The target is a polyphenol oxidase C-terminal domain-containing protein from the grass family, Poaceae.

Target sequence: MPWADARPPPTPNVNRNKGSSSLKSVRFPLSLHAAVTVEVRRPRVLRSPREKAVGEEVLVVEGIETDGTEMVKFDVYVNAMEYEKVEPSGRELAGSYLCLSHPRMDGTGKATRIETSMRVALNELLEDLGADIDESLIVTLVPRHGKVKIGGLKIVYMMQ

Starting minibinder: QETLYVGVSSVRQLRKFLKEVKKNGFSSKDIKFVENQIKDFEYAQKLRALYKKGKFLEEEEEQ

Co-folded model of the target and the binder:
Amino acid sequence: MPWADARPPPTPNVNRNKGSSSLKSVRFPLSLHAAVTVEVRRPRVLRSPREKAVGEEVLVVEGIETDGTEMVKFDVYVNAMEYEKVEPSGRELAGSYLCLSHPRMDGTGKATRIETSMRVALNELLEDLGADIDESLIVTLVPRHGKVKIGGLKIVYMMQ
Amino acid sequence: QETLYVGVSSVRQLRKFLKEVKKNGFSSKDIKFVENQIKDFEYAQKLRALYKKGKFLEEEEEQ
């Protein structure tokens, strides 16, 4: 079965080790209607324990837009090649966005656009996944509830 | 409109968020929603620990 025509391949090494050219380009901003997989380049690999102690590698999900009329949830996975076959709590679950919201009770009816961001700490996760040597990460965003738009993804290094 | 949001990457952050949800008087449905997410993260952490133990044992057997 060609991996390009099916669910993400079950072997993580094919895409993790060969670079970005094997995945479709994803354009941001996007409306998250179905699971989206994006290859995201890391700023640096193979940091020493000392370097990890003074800074955190962070996945930033930016430009998260909701209209504030409903509960919103999406999950963030790192290197999850079979996320559709695994329970939502699979070992690659890296983070979650939760927005609890309900309409104004005074009956104005006007939705309020909310724009936020989230940060996913990666140091421990990448060690747990054995991904410290990877030059890029495969990030999957999975909508669970509500409507949401995503402005972008990036991996940065944040010093203490 | 009342809105609470969080982006989390740990059970500790989710438990802090749960306290905020309860403090702000959100419904039992909202509370259950957050509690279920805590369970998902706890299970994911358990799976990562088991995977690391299983991978270590496989490497010993291959020697």

The structures here are computed rather than measured, so every effect on binding is a prediction.

## Trial 1: Q1K+L4F+R48K

Binder Q1 rests against target R104, and L4 pairs its backbone with target L100. R48, on the second helix, hydrogen-bonds to the backbone of target R91 and L93, touches L125 and forms a salt bridge with D128.

Predicted affinity is lower. F4 keeps the pairing and K1 gains a backbone hydrogen bond to target H102, but K48 only touches target R91. Lysine probably cannot reproduce the network of arginine's branched tip, though the other mutations may contribute.

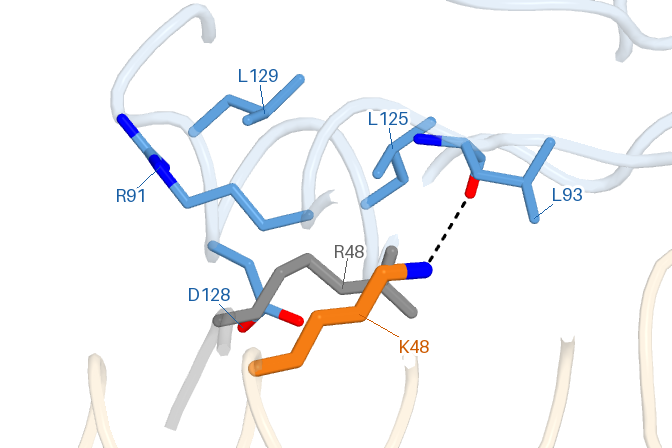
R48K near target R91, L93 and D128, with the old side chain gray, the new one orange and target residues blue. Only one of the repeated predictions is pictured each time, with dashes for its possible hydrogen bonds; the description keeps to bonds found in a majority of the models.

## Trial 2: Y5Q+R48Y+K52R

Y5, on the binder's first strand, lies against target Y97, C99 and T116. R48 and K52 both form salt bridges with target D128.

The calculation disfavors this set. Q5 adds hydrogen bonds to target Y97 and T116, but the binder shifts, Y48 contacts only target G90, and R52 sits near the like-charged target R91. Losing the attraction to D128 is a plausible cause.

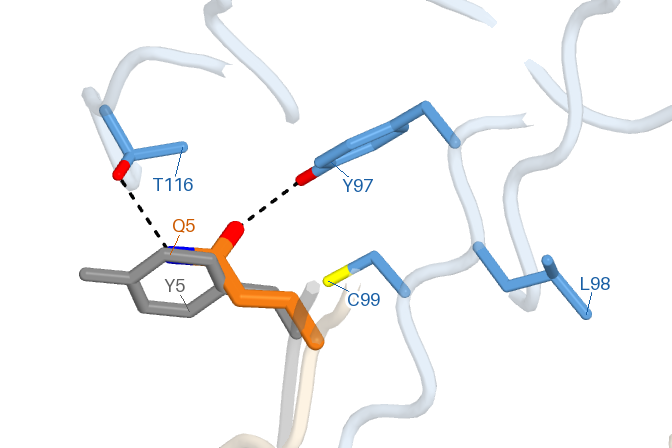
Y5Q beside target Y97, C99 and T116.

## Trial 3: G7S

Binder G7, in the same strand, makes only glancing contact with target S96, Y97, M118 and R119.

Serine is predicted to weaken binding. It reaches target M118, but the binder moves, and its V6 and F33 lose contact with target L98 and K73, respectively. In this design, the added side chain seems to disturb the fit.

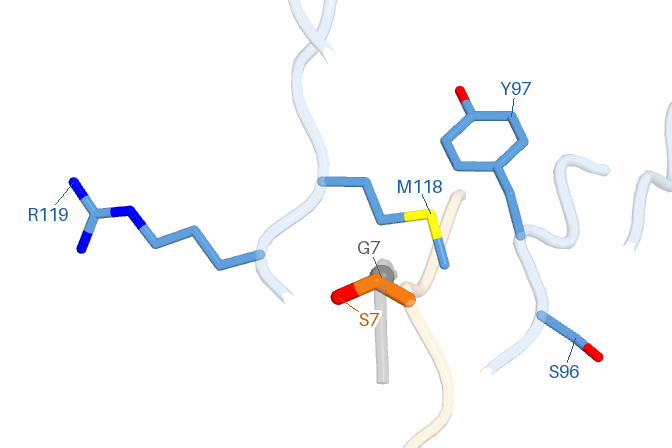
G7S among target S96, Y97, M118 and R119.

## Trial 4: Q1H

Q1, at the binder's N-terminus, leans on target R104.

Histidine is favored by the calculation, and Q1H enters the working design. H1 settles against target T69, H102 and P103, while binder Y5 gains contact with target I114. A flat ring may suit this loop surface better than a flexible amide.

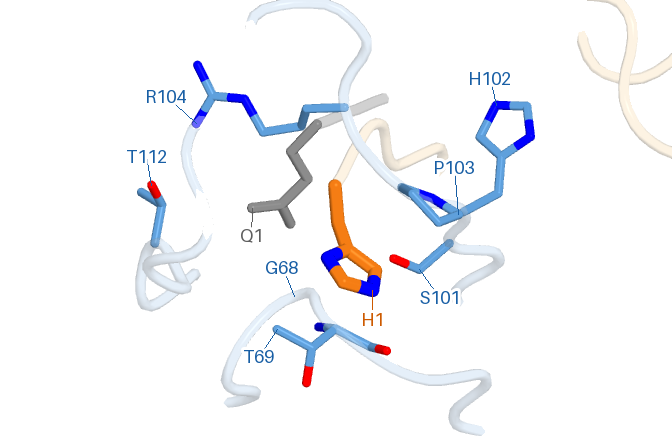
Q1H near target T69, H102, P103 and R104.

## Trial 5: H1Q+F33L+F41L

H1 reverts to glutamine, and two rings on the second helix become leucine. F33 touches target M71, K73, L98, L100 and H145, while F41 covers target L93 through S96.

Predicted affinity is much lower. The binder shifts, Q1 hydrogen-bonds to target T112, L33 retains only target M71, and L41 has no stable partner. Lost aromatic packing may add to the cost of removing histidine.

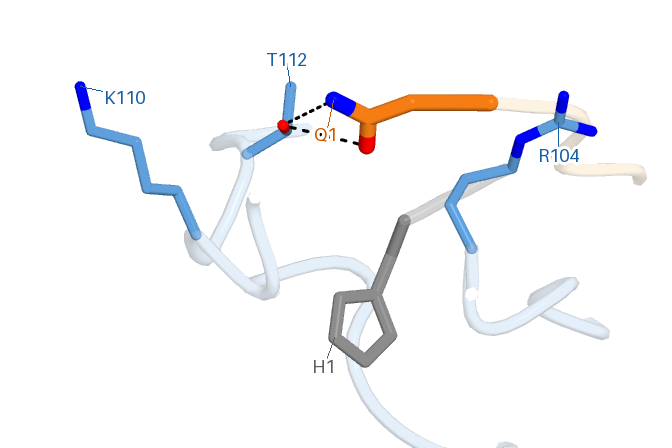
H1Q near target R104, K110 and T112, with the old binder laid onto the new pose.

## Trial 6: E2L+Q37T+Y51E

Binder E2 pairs its backbone with target H102 and also hydrogen-bonds to it through the side chain. Q37 hydrogen-bonds to target K73 and touches L98, and Y51 rests on target R91.

Together the mutations are predicted to strengthen binding, and all are carried forward. L2 preserves the pairing, T37 keeps its hydrogen bond while also packing against target K73, and E51 forms a salt bridge with target R91. That charge pair is an appealing explanation, but its share is not isolated.

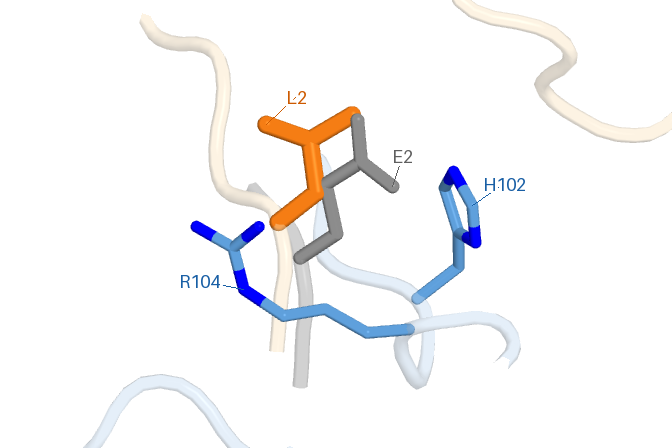
E2L beside target H102 and R104.

## Trial 7: Y5I+V6A+L47K

Y5 lies over target Y97, C99 and T116. V6 both pairs with and packs against target L98, and L47 touches target G90 and R91.

Predicted affinity is higher, so the working design takes all three. I5 covers the same patch plus target I114, A6 keeps only the backbone pairing, and K47 hydrogen-bonds to the backbone of target S89. Isoleucine's preference for strands and the new polar contact could each help.

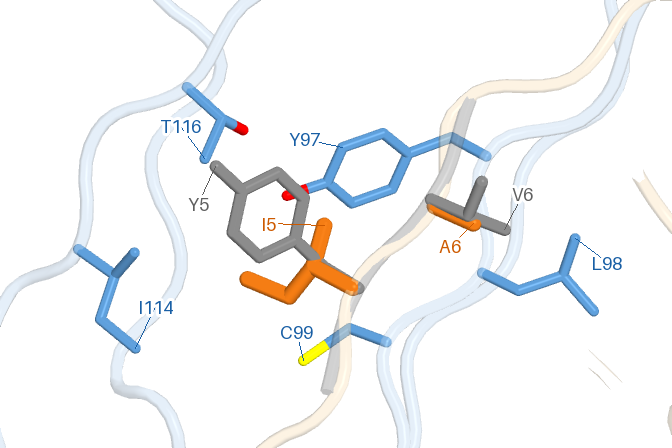
Y5I and V6A along target Y97, L98, C99, I114 and T116.

## Trial 8: G7S+D30H+F33L

G7 grazes the target near M118, D30 touches target L100, and F33 sits against target M71, K73, L98 and H145.

Predicted affinity is essentially unchanged, and the working design stays. S7 reaches target M118, H30 adds target M71, and L33 keeps the phenylalanine's partners, while binder S9 loses target V120 and A121. Gains and losses may cancel, and the cost of G7S appears to depend on context.

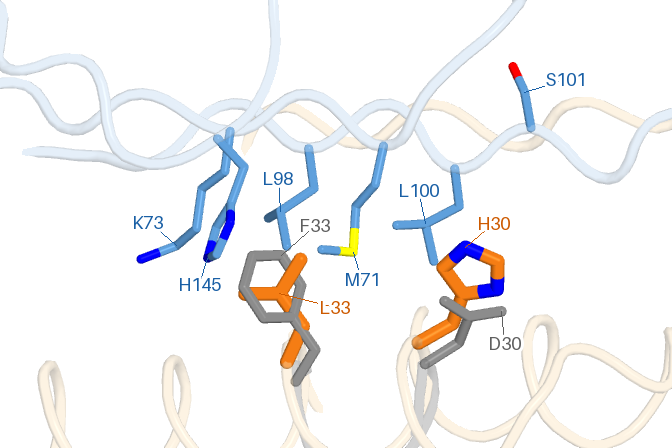
F33L and D30H near target M71, K73, L98, L100 and H145.

## Trial 9: T3I+G7S+V11A

T3 hydrogen-bonds to the backbone of target G68 and touches I114. G7 makes little contact, and V11, on the first helix, has no regular target partner.

This combination is disfavored by the calculation. I3 cannot make the hydrogen bond, and A11 stays off the target. S7 again meets target M118, while binder I5 loses target T116 and S9 loses target V120 and A121. The serine may be unsettling the strand, although V11A could matter too.

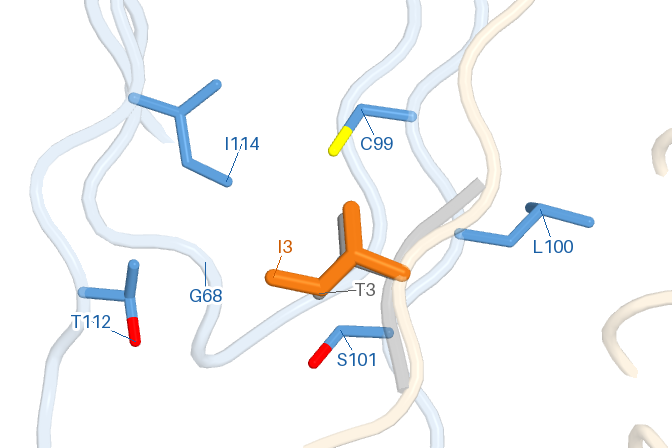
T3I near target G68, S101 and I114.

## Trial 10: K55G

Binder K55 lies late in the second helix and makes no lasting contact with the target.

The calculation is indifferent to glycine, which is not kept. G55 has no target partner either, which likely explains why even a poor helix former is tolerated.

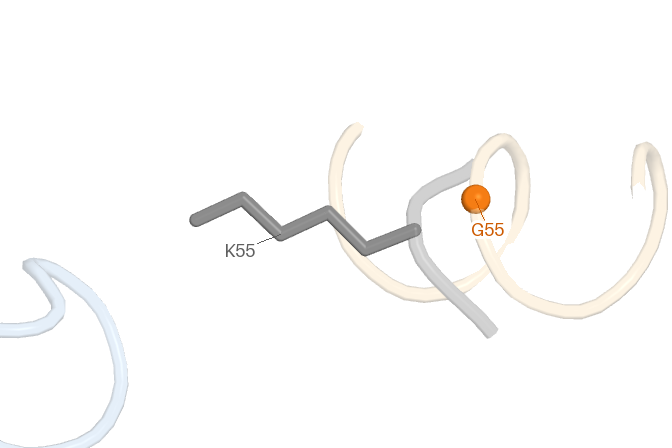
K55G, with no target residue close enough to be drawn.

## Trial 11: T3I

This mutation alone removes the hydroxyl of binder T3, a residue that hydrogen-bonds to target G68 and touches I114.

Predicted binding holds level, and threonine remains. I3 packs against both target residues, so nonpolar contact may compensate for the hydrogen bond. This points toward the other mutations as the source of the loss in trial 9.

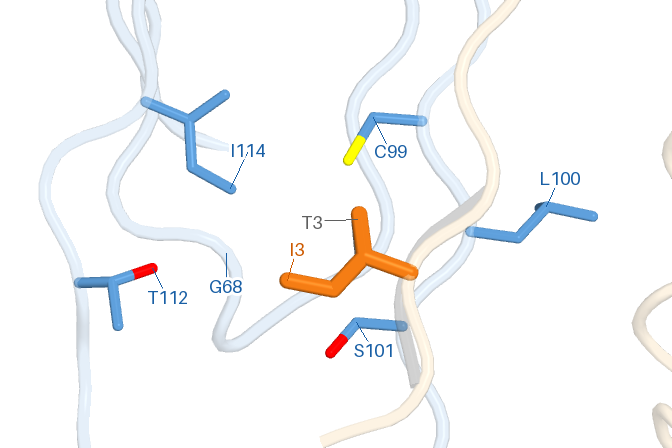
T3I beside target G68 and I114.

## Trial 12: K39Q

K39 belongs to the binder's second helix but does not consistently touch the target.

Glutamine leaves predicted affinity about where it was and is not adopted. Q39 also stays clear of the target, suggesting that the charge here matters little.

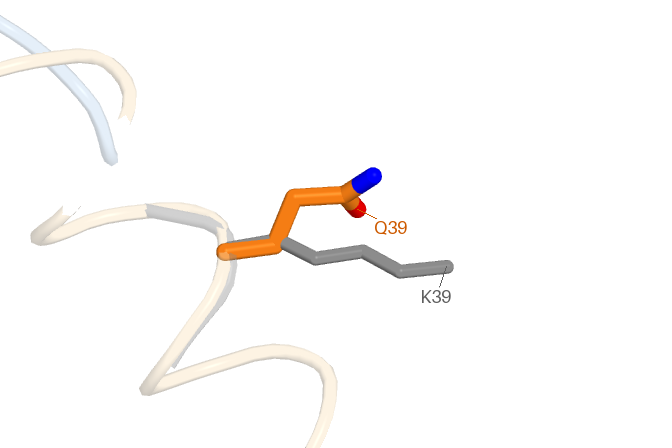
K39Q, with no target residue near enough to show.

## Trial 13: G7S+F33L+E58T

G7 skims the target strand, F33 contacts target M71, K73, L98 and H145, and E58 has no steady partner.

The calculation shows no clear preference, so the working design stands. L33 retains those contacts and T58 makes none. S7 touches target M118 and binder K29 gains target M71, while S9 loses target V120 and A121. As in trial 8, leucine seems an adequate substitute at position 33.

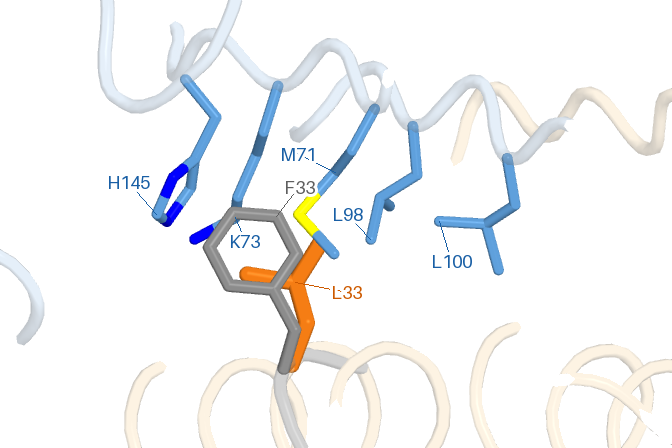
F33L among target M71, K73, L98 and H145.

## Trial 14: T3I+D40I+F41L

T3 contacts target G68 and I114. On the second helix, D40 rests on target P88 and S89, and F41 spans target L93 through S96.

These mutations are predicted to weaken binding sharply. I3 packs against target G68, S101 and I114, but I40 and L41 both lose steady contact. Since T3I alone is neutral, the helix mutations are the likely cause. F41L also appears in the large drop of trial 5, suggesting that leucine cannot replace this broad ring.

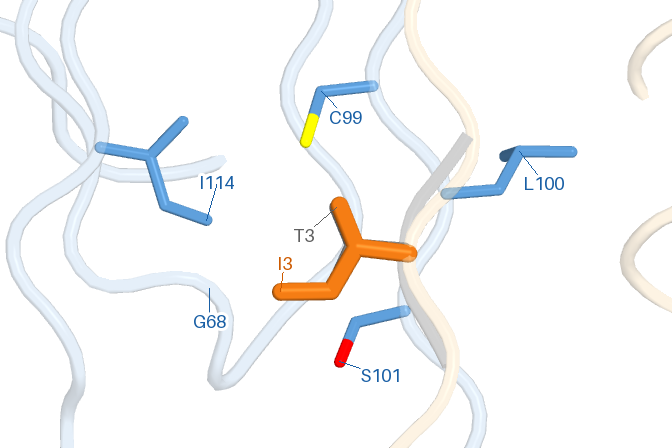
T3I near target G68, S101 and I114.

## Trial 15: H1Y+S9F+F17W

H1 touches target T69, H102, P103 and G109. S9 contacts target V120 and hydrogen-bonds to the backbone of A121, while F17 lies on target L98 and L100.

The calculation strongly disfavors these larger side chains. Y1 loses target G109, F9 trades the hydrogen bond for packing, and W17 keeps the same partners. Binder D40 and F41 lose target P88 and A94, respectively. Crowding is possible, but these modest contact changes do not explain so large a drop.

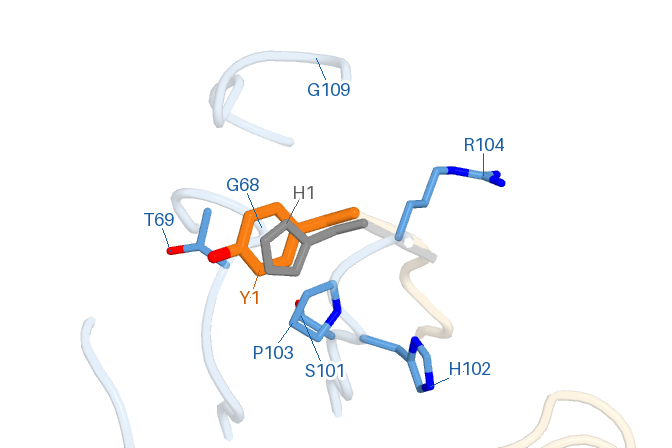
H1Y near target T69, H102, P103 and G109.

## Trial 16: F33D+D40E+R48Y

F33 packs against target M71, K73, L98 and H145, and D40 against target P88 and S89. R48 links the backbone of target R91 and L93 with D128.

Predicted affinity is lower, and the set is dropped. E40 forms a salt bridge with target K73 but approaches the negative D75. Y48 hydrogen-bonds to target S89 and D128 without replacing the salt bridge, and D33 retains only target M71. Losing both nonpolar packing and the arginine network probably outweighs the new bonds.

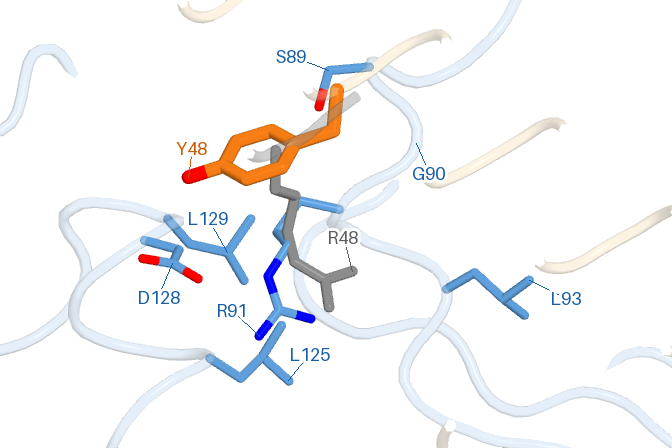
R48Y near target S89, R91, L93 and D128.

## What this target wants

The best design is the working design from trial 7, carrying Q1H+E2L+Y5I+V6A+Q37T+L47K+Y51E. Its predicted affinity is much higher than at the start, and its interface is modeled with confidence.

Final minibinder: HLTLIAGVSSVRQLRKFLKEVKKNGFSSKDIKFVENTIKDFEYAQKKRALEKKGKFLEEEEEQ

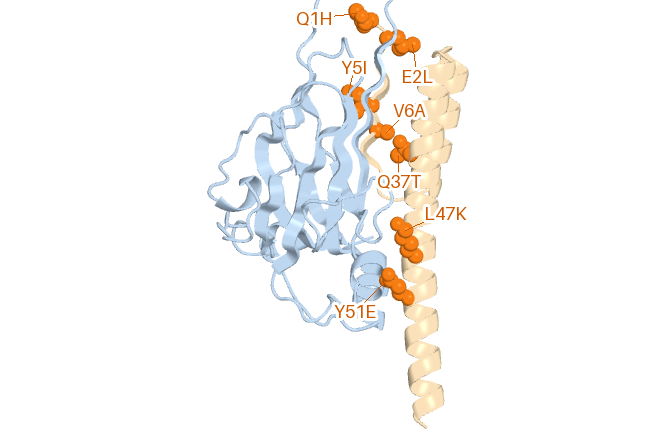
The final complex, with the target pale blue, the binder pale orange and side chains that differ from the start as orange spheres.

The predictions favor a binder strand whose positions 2, 4, 6 and 8 pair with the backbone of target H102, L100, L98 and S96. Histidine is preferred to glutamine at binder position 1, the only gain traced to a single mutation. Isoleucine suits position 5, threonine or isoleucine serves at 3, and glycine is the safer choice at 7.

Binder F17, V21 and F26 supply nonpolar cover around target L100. On the second helix, the predictions favor a hydrophobic residue at 33, a hydrogen-bonding one such as threonine at 37, and phenylalanine at 41 over target L93 through S96. Farther along, they favor polar and charged partners: binder K47 for the backbone of target S89, E51 for target R91, and R48 and K52 for target D128.

The changes to avoid, all inferred from combined mutations, are replacing binder R48, shrinking F41, putting a negative charge at 33, and enlarging positions 1, 9 and 17 together. The substitutions tried at 39 and 55, away from the target, make little difference to predicted binding.